# Minibinder variants against a guanylate cyclase domain-containing protein

The target is a guanylate cyclase domain-containing protein from Actinomycetota, possibly a single domain of it.

Target sequence: MTARPERKEEESGTYVCVDFEIGVEPLGPDPRTLVETIFLDNGANLIEHELPVLAAFDDPAKAVEAAIVCQWRVQREIDDPCRKLRIGVHSGSLSEAIAVLECSNGNQIIFSGAIDVATGGALDARPMGLATIWADSQPTQLWLSTDSRPDIDGRPLRIPT

Starting binder sequence: MLEDLTLEELIELLAKISGYDYDDVKDVFEKAYNYNKKYNKKYSKKEVIINLIDQYEHSKEFREHYDEYMEKKNA

In silico complex, binder last:
Amino acid sequence: MTARPERKEEESGTYVCVDFEIGVEPLGPDPRTLVETIFLDNGANLIEHELPVLAAFDDPAKAVEAAIVCQWRVQREIDDPCRKLRIGVHSGSLSEAIAVLECSNGNQIIFSGAIDVATGGALDARPMGLATIWADSQPTQLWLSTDSRPDIDGRPLRIPT
Amino acid sequence: MLEDLTLEELIELLAKISGYDYDDVKDVFEKAYNYNKKYNKKYSKKEVIINLIDQYEHSKEFREHYDEYMEKKNA
């Protein structure tokens, strides 16, 4: 009996995904090198260097911490409204992590319920509601990081309906 | 629903809410689309213009930047 090959599952991990807010022509430099440096300095393995920037972390708390540092440093060092970062954080498949990113607006860090559970609910965050963000998946709770930055954007998430 | 509007109708909407001329708003939109396409090929023209409308309506920082850009364009 010849078995049909199974579609390979994506490797499970903890991922940080970074993209830019859509906007008009940017006024300042591209923050990608700064973001990559911050991720590498925090022990990430970079998966993708184009947009979205994709990085894998061993520790979910470190992943969120690196995301916070990225938002803070880009704000301080670039200070360009056209270079506001959209950041998604998730533990699971990479495809799931990208879907979390796609819900974000600029100046947001959105993390999944898997990250909340893995960090024991210790992260400063606001629940943004249950969302179905991946075909065939159960709804997941999404969280907005509220950790101490002055410019956190509270706009509703970009959730497909 | 914004998704039900044509691209032209969406550009007209942004022009109406921002108070700028249709042709200027269209020109800026086309430049924004081309810029974002260089880095993020997944977005359609409608997705870009809907997002610009959302930002203009909900982000004071974006409105100020958009106005600054328009002033520079018309200088």

All structures and effects on binding described here come from computed models of the complex, not from measurements.

## 1. K42R

Does K42R improve predicted binding over the starting design, the first reference? No, it is about the same, and the reference stays. In a binder loop, K42 forms a salt bridge with target E102. Arginine keeps that bridge and adds another to target D19, but lies near the target's positive R86, so attraction and repulsion may cancel.

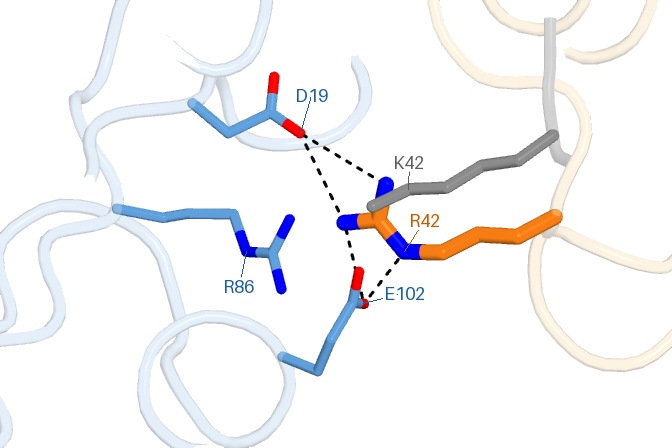
K42R beside target D19, R86 and E102, with the old side chain gray, the new one orange and target residues blue. Only one of the repeated predictions is pictured each time, with dashes for its possible hydrogen bonds; the discussion ignores those that don't recur across predictions.

## 2. E61K

Is binding predicted to be tighter or looser after E61K? Much looser. E61, in binder helix 4, rests against target P81 and pairs with target K84. Lysine leaves the binder without a reliable pose, probably because it turns that attraction into repulsion with no acidic replacement nearby.

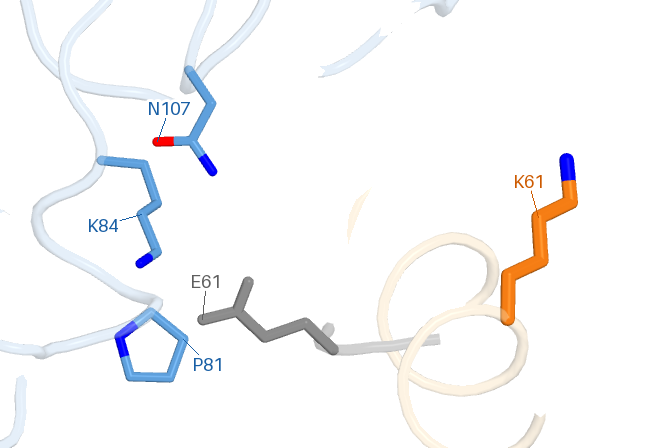
E61K overlaid on the reference pose, near target P81, K84 and N107.

## 3. H65L

Where does the H65L variant land relative to the reference? Far below it in the predictions. H65, in binder helix 4, nestles among target V24, L27, P81 and C82. Leucine yields no trustworthy complex, suggesting that hydrophobicity cannot replace histidine's flat shape or polar nitrogens.

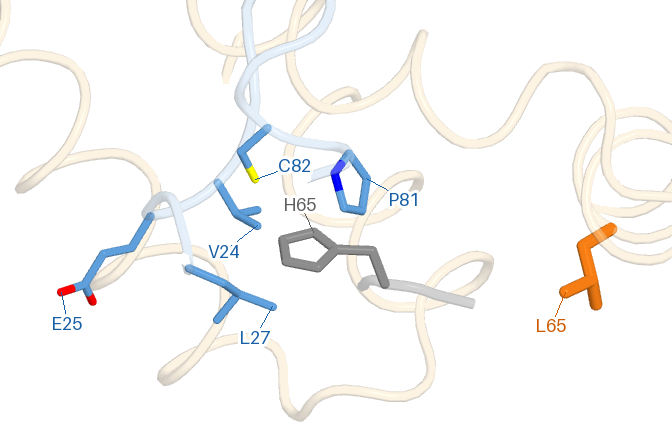
H65L overlaid on the reference pose, among target V24, E25, L27, P81 and C82.

## 4. Y69V

Does Y69V make this a better binder in the models? Yes, and the variant becomes the reference. Y69, in binder helix 4, lies against target V24 and E25 and hydrogen-bonds to the latter. Valine only grazes them, while binder L52 shifts from target G23 to V24. Losing the bulky ring may let the binder settle more comfortably, even at the cost of a hydrogen bond.

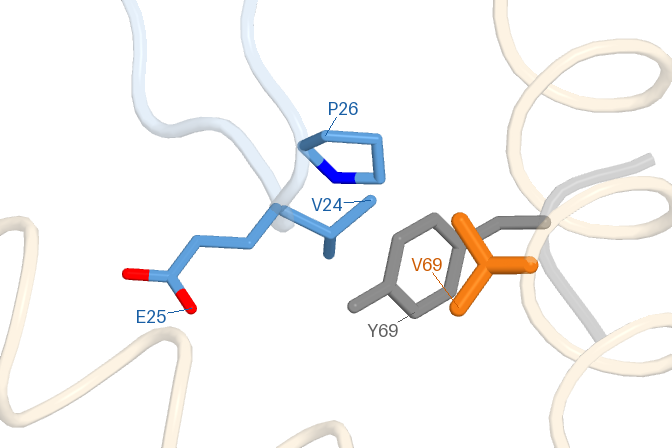
Y69V beside target V24, E25 and P26.

## 5. Q55K

Should binding be tighter or looser after Q55K? Far looser, by prediction. Q55, in binder helix 3, leans on target E21 and hydrogen-bonds to the backbone of target I22. No dependable pose emerges with lysine, which cannot both donate and accept hydrogen bonds as an amide does, and which may repel target K84.

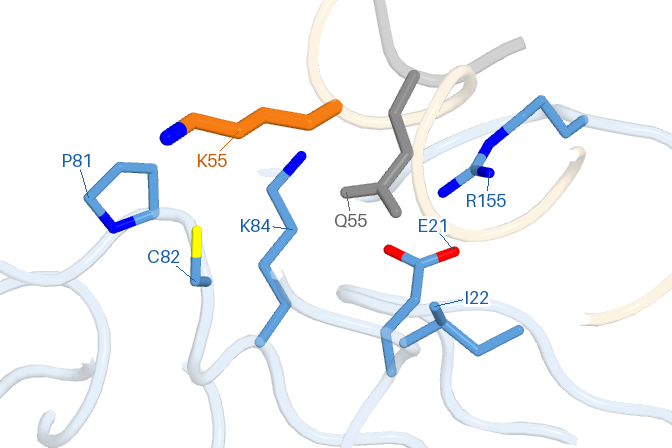
Q55K overlaid on the reference pose, near target E21, I22, K84 and R155.

## 6. S59Q

Where do the models place S59Q against the reference? Far below it. S59, in the loop between binder helices 3 and 4, hydrogen-bonds to target K84. The variant cannot be placed with confidence; glutamine is also polar, but may be too long for this spot.

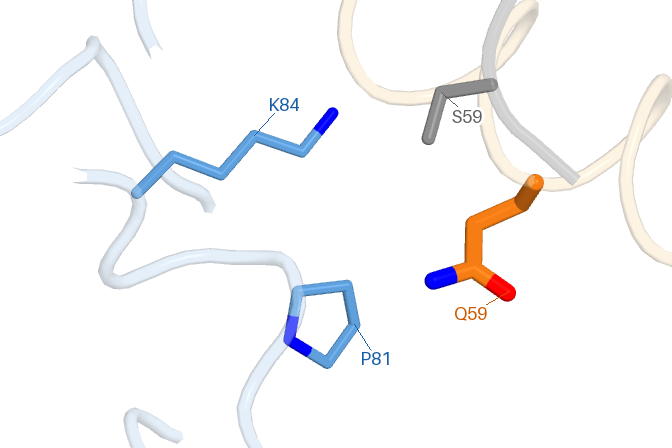
S59Q overlaid on the reference pose, near target P81 and K84.

## 7. S59D+E61K

Does S59D+E61K improve predicted binding? Yes, and both mutations join Y69V in the reference. Binder D59 replaces serine's hydrogen bond to target K84 with a salt bridge. Binder E61, by now only brushing target P81 and K84, becomes a lysine that pairs with target D79. Binder N51 also gains a hydrogen bond to target E21, as does binder Q55 to target K84.

E61K alone is very damaging in variant 2, so D59 plausibly takes over K84 and frees the lysine for another partner. However, S59D is never tested alone, and Y69V is now present too.

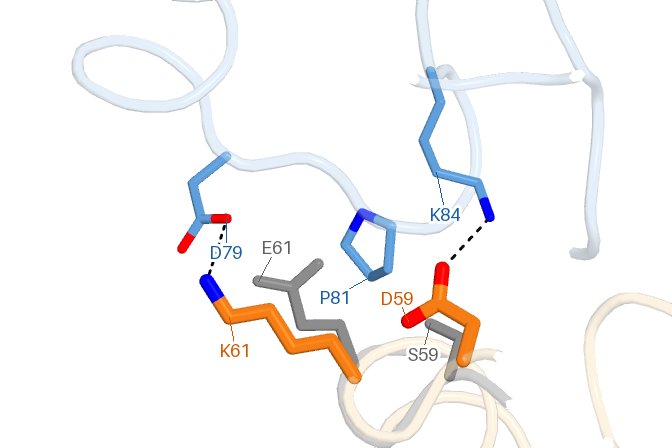
S59D+E61K with target D79, P81 and K84.

## 8. S18T+E68K+A75Q

Tighter or looser binding after S18T+E68K+A75Q? Tighter, the models say, and this variant becomes the reference. The mutations sit in binder helix 1, helix 4 and the chain's end, and none touches the target steadily before or after. Elsewhere, binder K42 settles against target E102, binder K61 meets target P81, and binder H65 moves a hydrogen bond from the backbone of target E25 to that of V24. The effect seems indirect, and the contacts do not reveal which mutation matters.

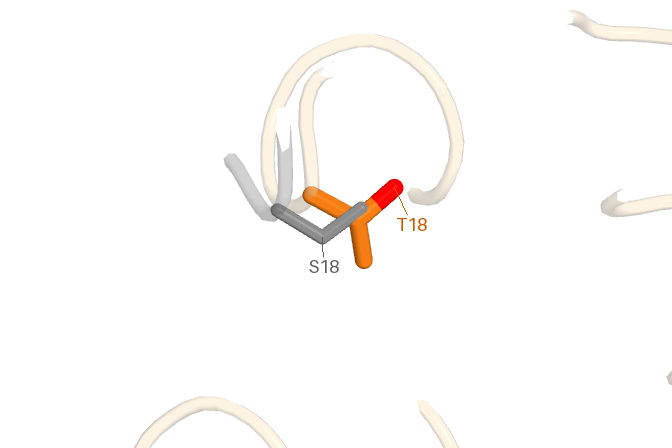
S18T, with no target residue close enough to draw.

## 9. N40K+N51I+H65W

Where does N40K+N51I+H65W fall relative to the reference? Far below it in predicted binding. Each mutation removes hydrogen bonding: from binder loop residue N40 to target D19, from N51 in binder helix 3 to target E21, and from binder H65 to the target backbone at V24 and P26. Isoleucine and tryptophan still touch the target, but the lysine finds no steady partner. Binder K41 gains a salt bridge to target D19, while binder K42 loses its bridge to target E102. Lost polar contacts are a likely cause, though no single mutation can be blamed.

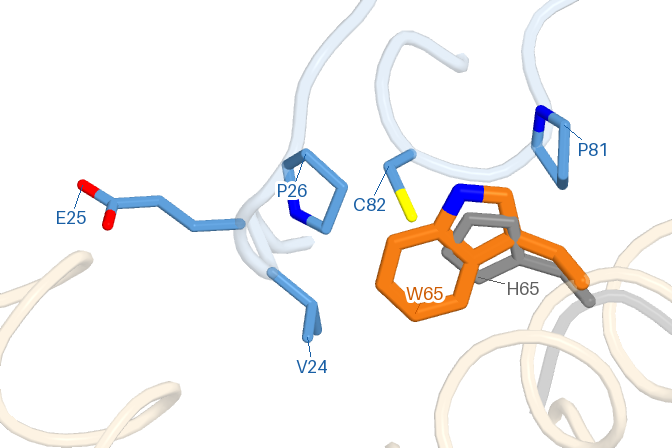
H65W among target V24, E25, P26, P81 and C82.

## 10. E47L+N51D+V69N

Does E47L+N51D+V69N give a better binder? No, a worse one is predicted. Binder positions 47, in helix 3, and 69 only skim the target before and after. Binder D51 gains a salt bridge with target R158 but gives up asparagine's hydrogen bond to target E21, which it may repel. That trade could explain the decline, although the other mutations may contribute.

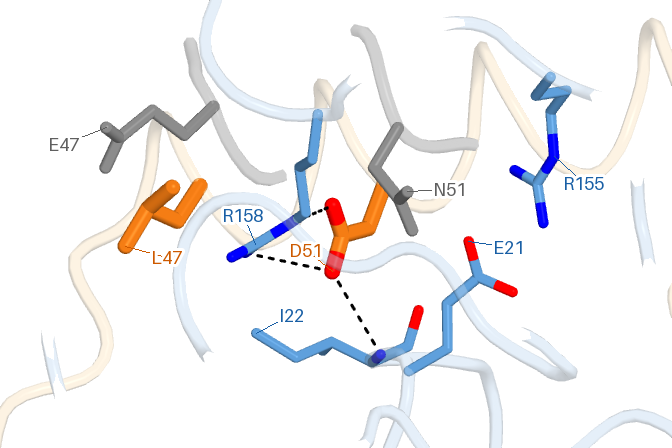
E47L+N51D near target E21, I22, R155 and R158.

## 11. N51G+V69M

Is modelled binding tighter or looser with N51G+V69M? Looser. Glycine at binder position 51 loses contact with target E21, hardly reaches target I22, and tends to destabilize helices. Binder M69 sits more firmly on target V24 than valine does. Every variant replacing N51 loses the E21 hydrogen bond and fares worse, which suggests that it matters without isolating it.

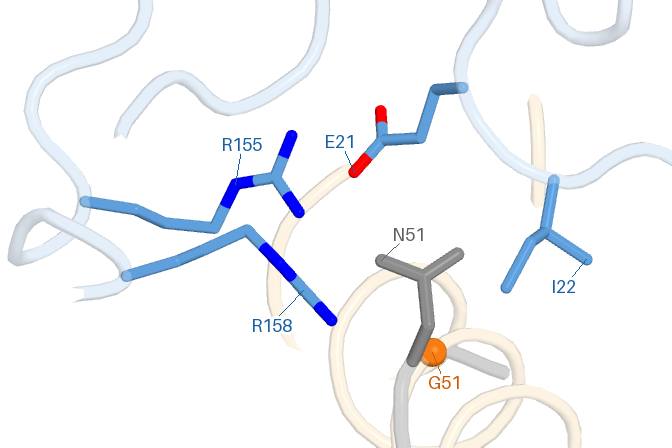
N51G near target E21, I22, R155 and R158.

## 12. F62H

Where is F62H predicted to stand against the reference? Far below it. F62, in binder helix 4, covers target V24 and C82. Histidine gives no convincing bound arrangement, presumably because a smaller, more polar ring suits this hydrophobic patch poorly.

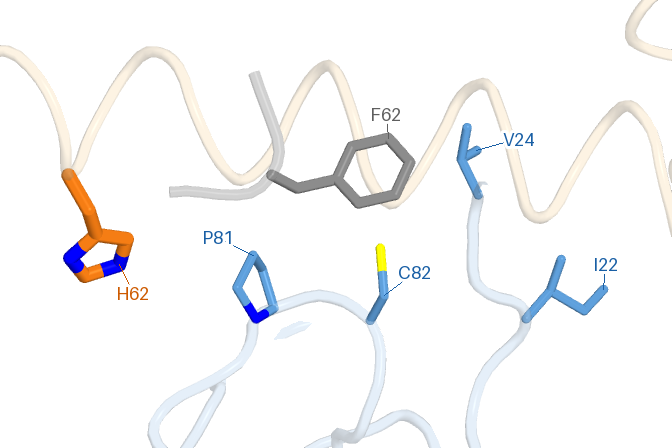
F62H overlaid on the reference pose, near target I22, V24, P81 and C82.

## 13. V48I

Does V48I strengthen predicted binding? No, it weakens it. Valine and isoleucine both contact target I22 from binder helix 3, so the contacts do not explain the loss. The extra carbon may crowd an already snug fit.

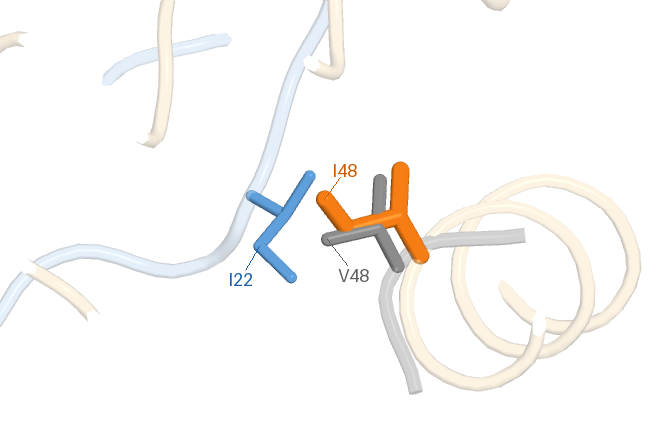
V48I beside target I22.

## 14. Q55H

Is tighter or looser binding expected from Q55H? Much looser. Binder Q55 hydrogen-bonds to target K84 and the backbone of target I22. Histidine keeps the K84 bond and adds another to target E21, but loses the backbone bond, while binder H58 parts from target R155. Together with Q55K, this suggests that glutamine's reach to the backbone is hard to replace.

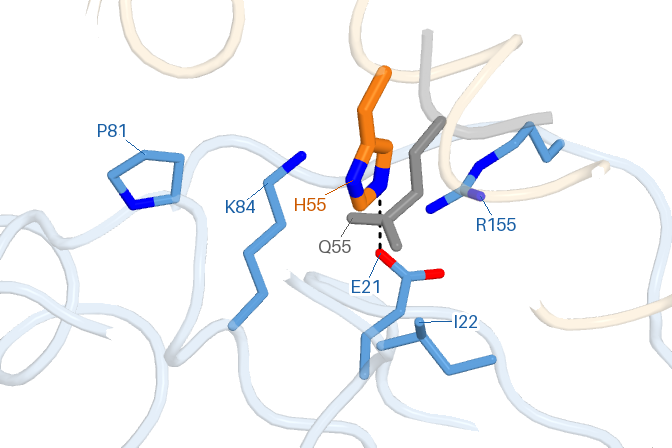
Q55H with target E21, I22, K84 and R155.

## 15. Y43H+K61R

Where does Y43H+K61R land relative to the reference? Far below it in the models. Binder loop residue Y43 lies on target I22 and hydrogen-bonds to target R86; the shorter histidine keeps only the I22 contact. Binder R61 retains lysine's contacts with target D79 and P81 and adds a hydrogen bond to the D79 backbone. Y43H therefore looks the likelier cause, but neither mutation is tested alone, and packing also shifts along binder helix 2.

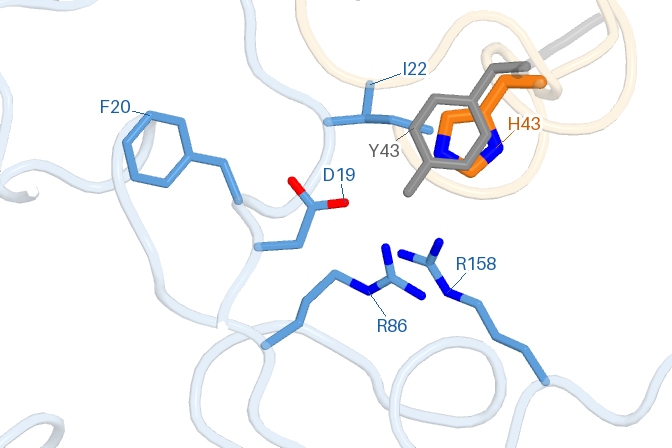
Y43H near target D19, I22 and R86.

## 16. V69F

Does V69F make a better binder? No, it is predicted to be far worse. Phenylalanine presses on target V24 and E25, which valine only grazes, while binder V28 loses target V24 and binder Y35 slides from target L27 to P26. As with the starting tyrosine, an aromatic ring here may disturb how this target loop sits against the binder.

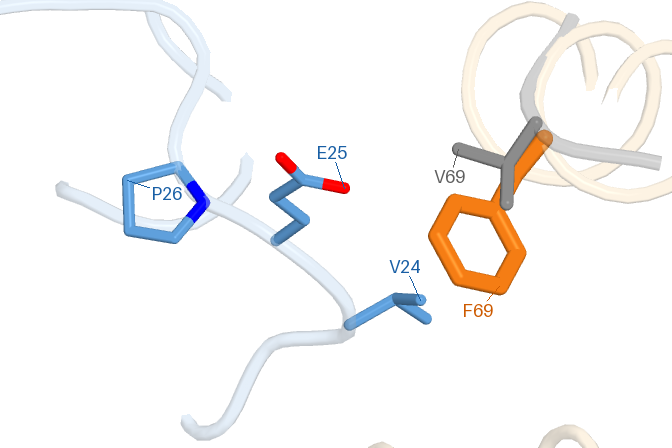
V69F beside target V24, E25 and P26.

## What the predictions favor

The best design is variant 8, which carries S18T+S59D+E61K+E68K+Y69V+A75Q. Its interface is confidently modelled, and its predicted binding is far better than the starting design's.

Final sequence: MLEDLTLEELIELLAKITGYDYDDVKDVFEKAYNYNKKYNKKYSKKEVIINLIDQYEHDKKFREHYDKVMEKKNQ

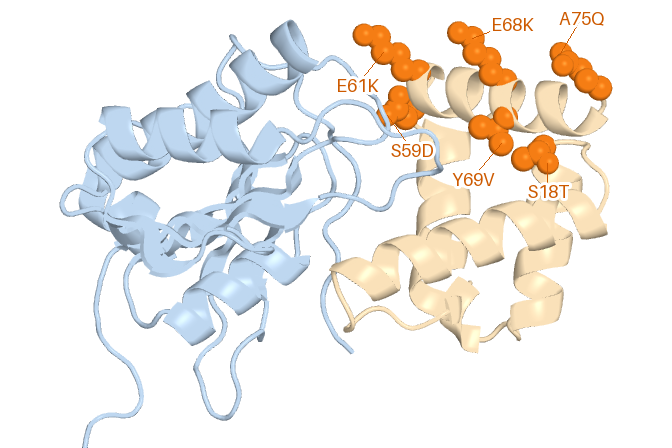
The whole final complex, with the target pale blue, the binder pale orange and side chains that differ from the start as orange spheres.

The predictions favor a close fit around the target loop from E21 to L27. Binder V48, L52, N36 and Y43 surround target I22, while binder V28, F62 and H65 cover target V24. Here the models prefer compact valine at 48, a hydrophobic ring at 62, and histidine, which both packs and hydrogen-bonds, at 65.

Around this core, they favor well-placed polar groups: binder Q55 to the target I22 backbone and, less certainly, binder N51, N40 and Y43 to target E21, D19 and R86, respectively. Complementary charges complete the interface, with binder D59, K61, D54 and K42 pairing in turn with target K84, D79, R155 and E102.

On the binder, the predictions argue against replacing Q55, lengthening V48, making position 62 polar, putting glutamine at 59, or introducing K61 without an acidic partner for target K84. At binder position 69, they favor a small, lightly touching valine over an aromatic ring.